The target was an aryl-sulfate sulfotransferase from Hyphomicrobiales.

Target sequence: MTSALKKRSAIIGGQKSSVSLEDDFWNAFVEIADARQMTLSDLLTAIDDKRRNGNLSSAVRVFVLQEVLAGRLGPKPAEPPPRRYRRVSASLDL

Starting antibody Fv, numbered sequentially along each chain: VH: QVQLKQSGPGLVAPSQSLSITCTVSGFSLTYNGVSWVRQPPGKGLEWLGVIWSDGLAFYNSALKSRLTISKDNSKSQVFLKMNSLQSEDTARYYCASKYGYYSGMDYWGQGTSVTVSA VL: DVLMTQSPLSLPVSLGDQASISCRSSQSLVSKYGNTYLEWYLQKPGQSPKLLIYKVSNRASGVPNRFSGSGSGTDFTLKISRVEAEDLGVYYCFQTMKKPYTFGGGTKLEIK

The predicted pose of the binder on its target:
């Protein structure tokens, strides 16, 4: 069975609205709101205000993905090594 | 090397505004948040607010009517602005990096000493 | 606000002693997700604070293993197994469970 989209009601900018998210995305989003000490409505409104294209559910999904990939929900990653650009420089002959 | 370097005025007249700039190096403001903390002379630490990597900020509710935190990612600068200063606002003001939700304020600026007096 | 109470306020030690610093919160620091938002900082005289411990027991990068944090719910402890001269200063606990985030009053670790 696929991961089901679940419709969830929210107040966004003072208006009733909804987002449709899979449980893993929703649970991560709720955790981020808790960690930032924001209501779900406030965080949804902030994401809605910043989006350029796509629907709100897609914008929330991308937001959650970016937070997870950055490692902000998990343990602090080891300090990254200094930047290394030399591996791709062969294609930029200047 | 991660570094947070602070600038701003040392002496401020009552009822005036404070502006402190925190210039960061060794990390990007698109990956790290920055917190602000103050310490009155001879006293403990007070958290003021944070600006997250995506530009969303929140504040100590006792101060939020007078306090603005903003940033310029391209200049690697975070700004603290506080209006209507009174003698109780005399303190050393620090900026500190904050990477994740569960890790602490891991790198700190040197602090900016602010005295509010006529 | 969450009140963070530290004890003792001053802790005189000899170098090489074990030291133990207590922090108690007026409310649980445990989130719905089982994370406990408690941090420890050291401020040496004339210096900025430095992070020692996050999430109760995790040492920050470069912090020696003689520092250990423990506790749960509302009661937390920082231990230093053998105090060195560079460990002297004021220790603060800090909670990020509830707004406003609040520090403890500090514990000064000093030479006997």

All structures and changes in binding were computed, not measured.

The first step was heavy Gly33Asp, in CDR-H1. The glycine had no assignable contacts, since the starting design could not be placed reliably on the target. With this substitution, the binder was predicted to bind more avidly, and it became the running best. The aspartate formed a salt bridge with target Arg72, a charge pairing that probably helped to settle the antibody on one site.

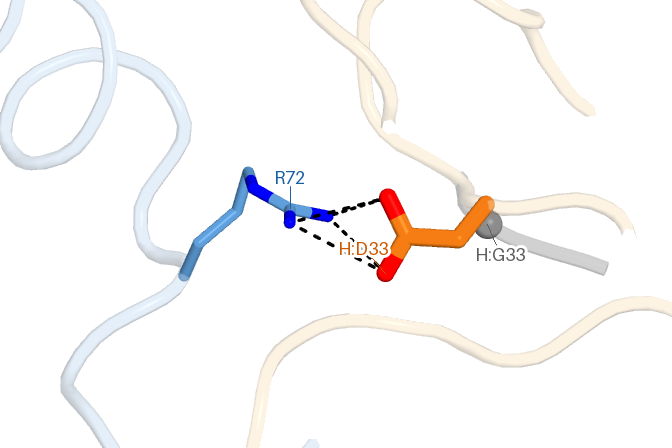
Heavy Gly33Asp beside target Arg72, with the old residue in gray, the new in orange and the target in blue. These views use one predicted model apiece and draw its polar contacts as dashes; some don't hold up in repeat predictions, and the text doesn't count them.

The next step combined heavy Ser53Pro in CDR-H2 with heavy Gly100Val in CDR-H3. The serine had rested against target Arg72 and hydrogen-bonded to it, while the glycine had only grazed it. The variant was expected to bind less strongly and was discarded. It no longer adopted a well-defined position. Proline lacks a hydroxyl and constrains the backbone, which may have mattered, but neither substitution was tested alone.

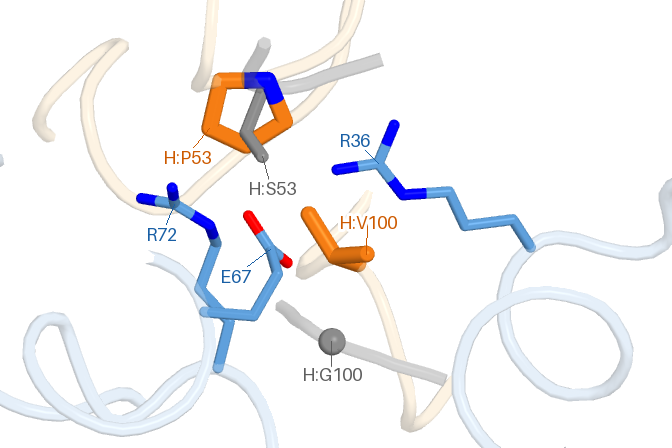
Heavy Ser53Pro and Gly100Val, with target Arg36, Glu67 and Arg72.

Heavy Leu56Lys and Tyr101Ser were also made together. The leucine had lain against target Ala46 and Lys50. The tyrosine had nestled among target Ile32, Ala35, Arg36, Glu67, Arg72 and Leu73, hydrogen-bonding to all three charged residues. Put simply, the pair made the modelled binder stick less tightly, and it was dropped. No dependable binding geometry remained. Either the loss of the aromatic ring or a new positive charge near target Lys50 could have been responsible.

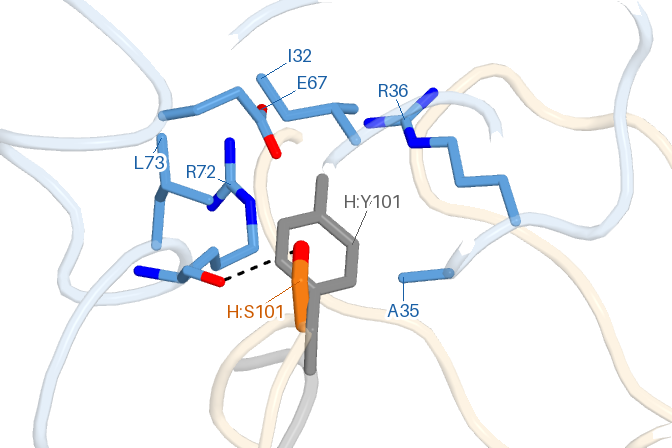
Heavy Tyr101Ser among target Ile32, Ala35, Arg36, Glu67, Arg72 and Leu73.

Heavy Leu56Val shortened the same CDR-H2 leucine beside target Ala46 and Lys50. The change was computed to be roughly neutral for binding, so leucine stayed. Valine reached only target Ala46, the antibody shifted, and some light-chain contacts with target Gln37 disappeared. A smaller hydrophobic residue thus seemed adequate here.

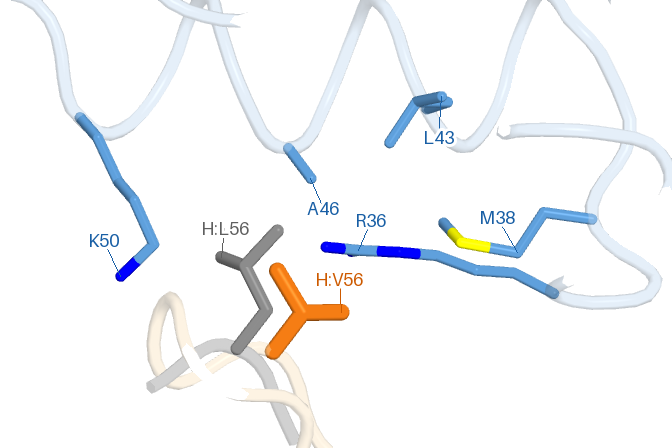
Heavy Leu56Val near target Met38, Ala46 and Lys50.

Heavy Gly100Trp replaced the glycine that had scarcely reached target Arg72. The predicted interaction gained greatly in strength over the running best, and the substitution was carried forward. Tryptophan lay against target Arg72, Pro75, Lys76 and Pro77 and hydrogen-bonded to the backbone of target Gly74. The antibody moved, with heavy Tyr99 gaining a bond to target Arg72 as heavy Tyr31 and Ser53 lost theirs. The broad indole probably suited this loop because proline rings pack well against aromatic faces.

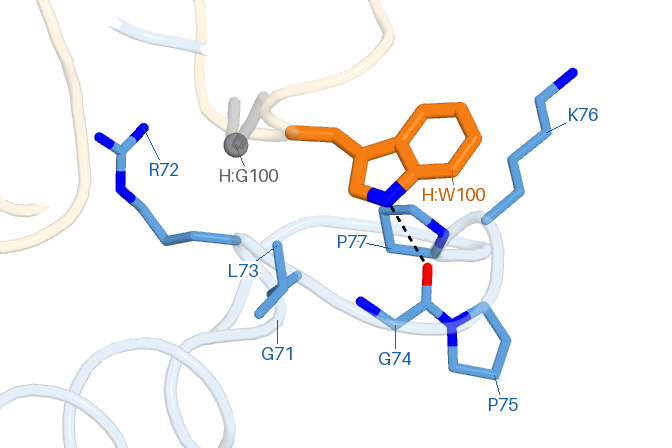
Heavy Gly100Trp along the target loop from Gly71 to Pro77.

Heavy Tyr31Asp was then paired with heavy Lys98Glu. The CDR-H1 tyrosine had contacted target Ala70 and Pro81, and the CDR-H3 lysine had brushed target Arg72. With both substitutions, the binder was predicted to bind far less avidly, and neither was kept. The complex lost its defined arrangement. Lost aromatic packing or disturbed loop shape may have contributed, and extra negative charge near an arginine was evidently no guarantee of improvement.

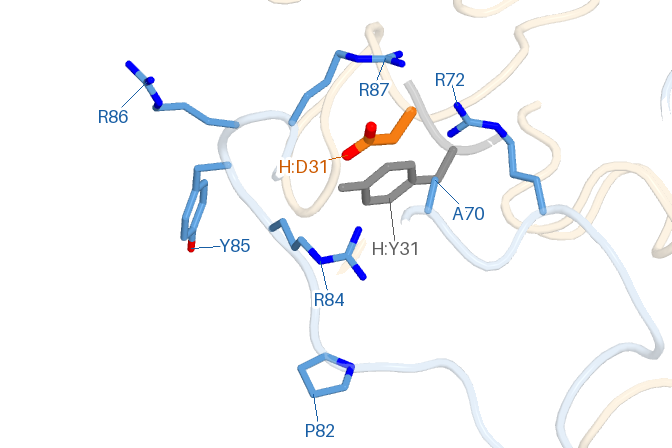
Heavy Tyr31Asp with target residues including Ala70, Arg72 and Pro82.

Heavy Asp54Leu altered a CDR-H2 residue that had made a salt bridge with target Arg36 and a backbone hydrogen bond to target Lys50. The variant was expected to bind less strongly, so aspartate remained. Leucine leaned on target Phe63, while heavy Asp33 took up a bridge to target Arg36. These contacts apparently did not repay the loss of the original polar ones.

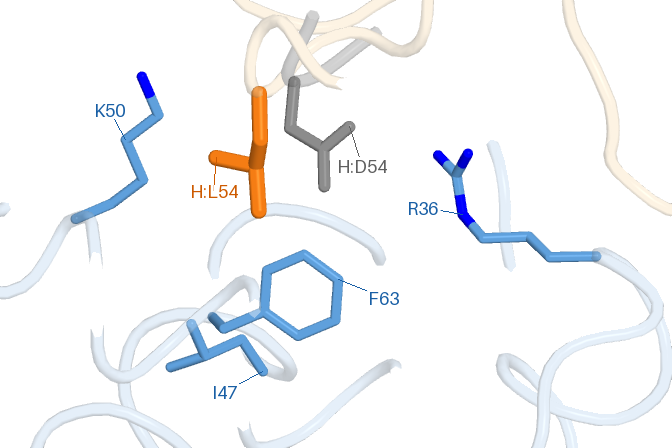
Heavy Asp54Leu among target Arg36, Ile47, Lys50 and Phe63.

Heavy Tyr99Arg and Asp106Glu followed, both in CDR-H3. The tyrosine had touched target Gly71, Pro77, Pro80 and Pro81, its backbone bonding to target Arg72, whereas the aspartate had no lasting contact. Put simply, the modelled binder stuck more tightly, and both substitutions entered the running best. Arginine preserved the contacts with target Arg72 and Pro77 and added a hydrogen bond to the backbone of target Ala70. That bond was a plausible source of the gain, although the glutamate, still without a steady partner, could have acted indirectly.

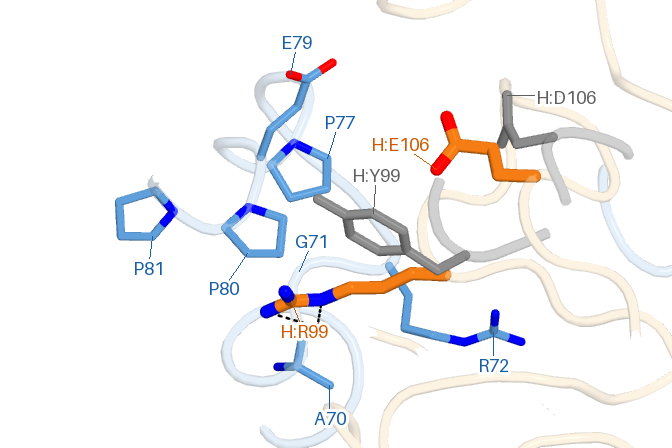
Heavy Tyr99Arg and Asp106Glu, with target Ala70, Gly71, Arg72 and Pro77.

Heavy Phe58His changed a CDR-H2 residue with no consistent target contact. The change was computed to help binding and was retained. Histidine settled against target Met38, heavy Asp54 met target Phe63, and light Lys99 bonded to the backbone of target Gln37. The smaller, more polar ring may have allowed a closer fit along this edge.

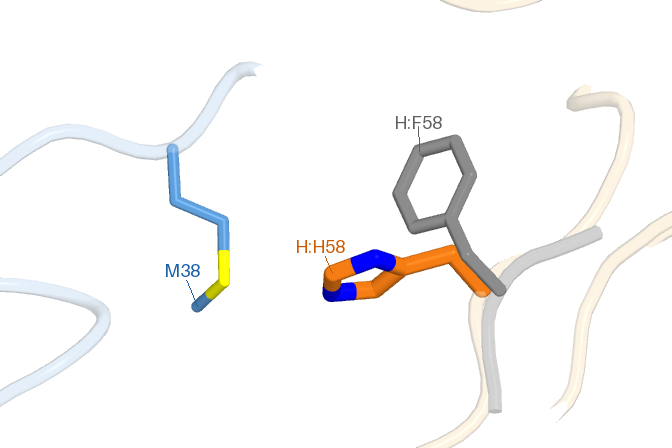
Heavy Phe58His beside target Met38.

Heavy Tyr101Arg revisited the CDR-H3 tyrosine that hydrogen-bonded to target Arg36, Glu67 and Arg72. The predicted interaction lost much of its strength against the running best, and tyrosine was kept. In a shifted complex, arginine formed a salt bridge with target Glu31 and retained much of the packing, but no longer engaged target Arg36 or Glu67. The pocket appeared to prefer a neutral ring with a hydroxyl to a flexible cation.

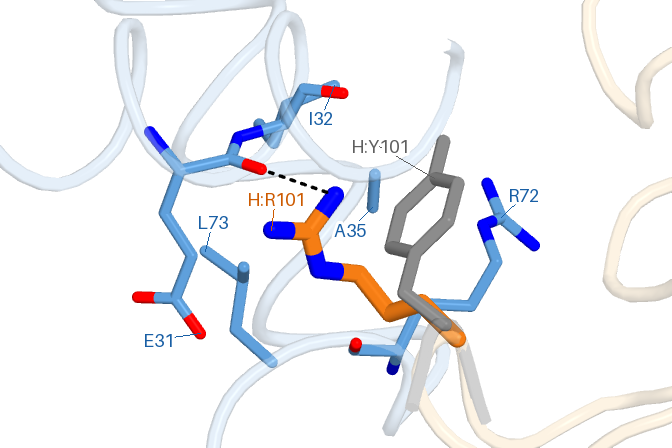
Heavy Tyr101Arg, with the old binder overlaid on the new pose, near target Glu31, Ile32, Ala35, Arg72 and Leu73.

Heavy Arg99Gly removed the side chain that reached target Ala70 and Pro77. With glycine there, the binder was predicted to bind far less avidly and was set aside. The position held only its backbone bond to target Arg72. The missing side-chain contacts, perhaps with greater loop flexibility, offered a likely explanation.

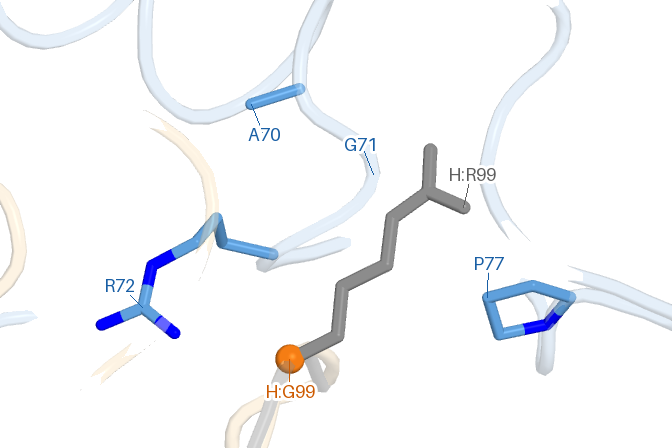
Heavy Arg99Gly with target Ala70, Gly71, Arg72 and Pro77.

Heavy Trp100Gly restored the starting residue where tryptophan now spanned target Leu73 to Pro77. This variant was expected to bind much less strongly and was rejected. Glycine merely skimmed target Arg72, and the antibody shifted. Heavy Tyr102 gained contact with target Leu73 and Gly74, but seemingly could not replace the indole.

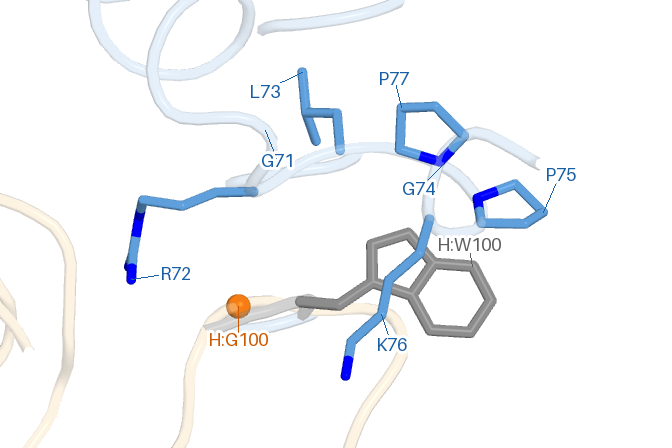
Heavy Trp100Gly along target Gly71 to Pro77.

Heavy Asn32Tyr enlarged a CDR-H1 residue in marginal contact with target Arg72. Put simply, the modelled binder stuck about as before, and the running best stood. Tyrosine was just as marginal, suggesting that its extra bulk found little to engage.

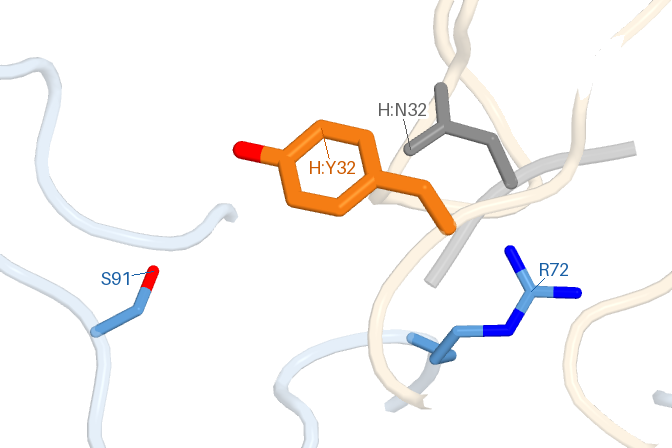
Heavy Asn32Tyr with target Arg72 and Ser91.

Light Tyr101His replaced a CDR-L3 residue that lay against target Gln37 and hydrogen-bonded to it. The change was computed to be about neutral and was not adopted. Histidine reproduced both contacts, so either polar ring seemed to serve, although light Lys99 lost its bonds to the target backbone.

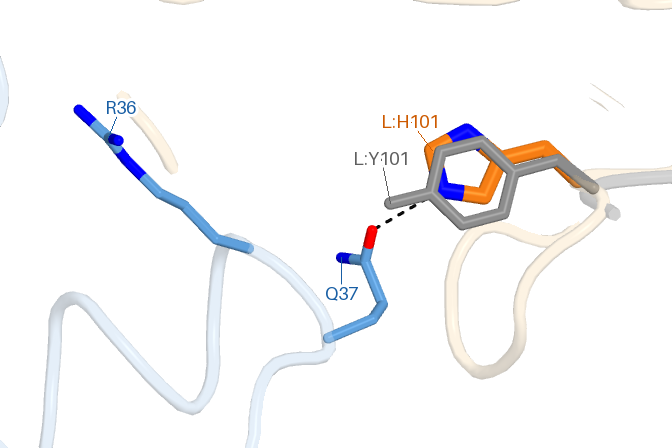
Light Tyr101His beside target Arg36 and Gln37.

Light Tyr33Arg exchanged a CDR-L1 residue resting on target Val30 and Asp34. The predicted interaction roughly kept the strength of the running best, which was left unchanged. Arginine covered the same residues, presumably through its long aliphatic stem, but made no salt bridge with the aspartate.

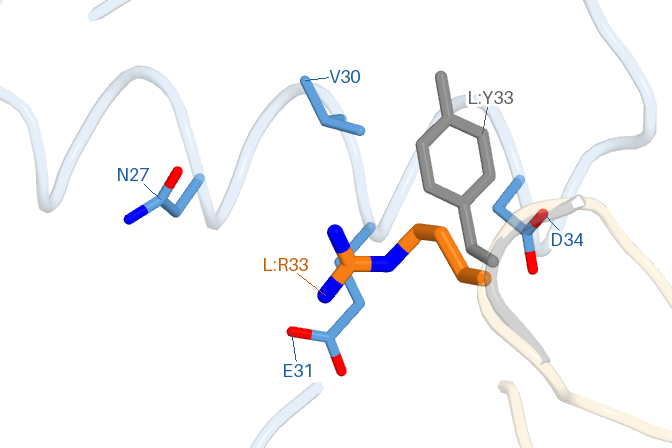
Light Tyr33Arg near target Asn27, Val30, Glu31 and Asp34.

Heavy Lys98Leu replaced a residue whose only contact was a backbone hydrogen bond to target Arg72. The variant was expected to bind far less strongly, and lysine was retained. Leucine hardly met that arginine, heavy Arg99 lost its bond to target Ala70, and CDR-H2 lost some packing. Direct contacts did not explain why the side chain mattered, but lysine may have supported the shape of CDR-H3.

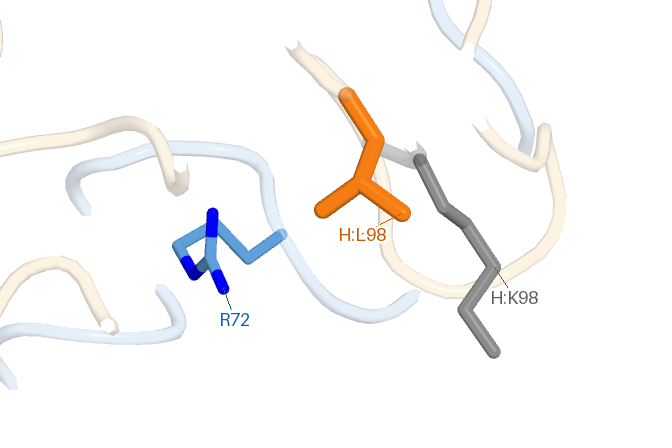
Heavy Lys98Leu beside target Arg72.

The best design overall carried heavy Gly33Asp, Phe58His, Tyr99Arg, Gly100Trp and Asp106Glu, with the light chain unchanged. It had a well-defined modelled interface and was predicted to bind far better than the start.

Final sequence: VH: QVQLKQSGPGLVAPSQSLSITCTVSGFSLTYNDVSWVRQPPGKGLEWLGVIWSDGLAHYNSALKSRLTISKDNSKSQVFLKMNSLQSEDTARYYCASKRWYYSGMEYWGQGTSVTVSA VL: DVLMTQSPLSLPVSLGDQASISCRSSQSLVSKYGNTYLEWYLQKPGQSPKLLIYKVSNRASGVPNRFSGSGSGTDFTLKISRVEAEDLGVYYCFQTMKKPYTFGGGTKLEIK

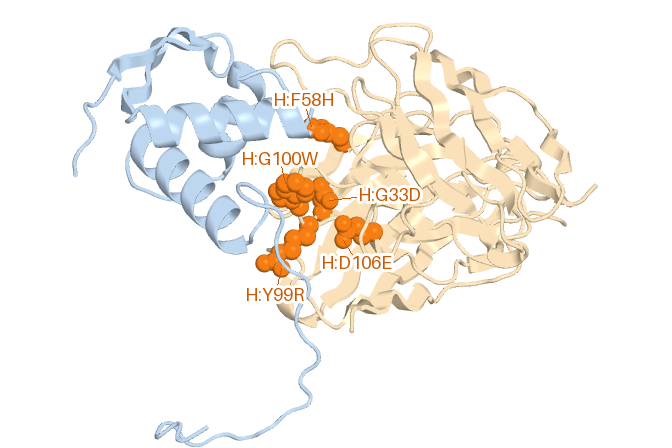
The final complex, with the target in pale blue, the binder in pale orange and the substituted side chains as orange spheres.

Taken together, the predictions favored a binder built around CDR-H3 and the target loop containing Arg72. They favored tyrosine at heavy 101 between target Arg36 and Glu67, tryptophan at heavy 100 against the proline-rich stretch, arginine at heavy 99 reaching the backbone of target Ala70, and lysine at heavy 98. Around this core, aspartates at heavy 33 and 54 paired with target Arg72 and Arg36, histidine at heavy 58 met target Met38, and polar light-chain residues bonded to target Asp34 and Gln37. Heavy 32 and light 33 and 101 tolerated the replacements tried, as heavy 56 did valine, without gain. The predictions argued against glycine at heavy 99 or 100, replacing heavy Tyr101 or Lys98, and trading the charge of heavy Asp54 for hydrophobic contact.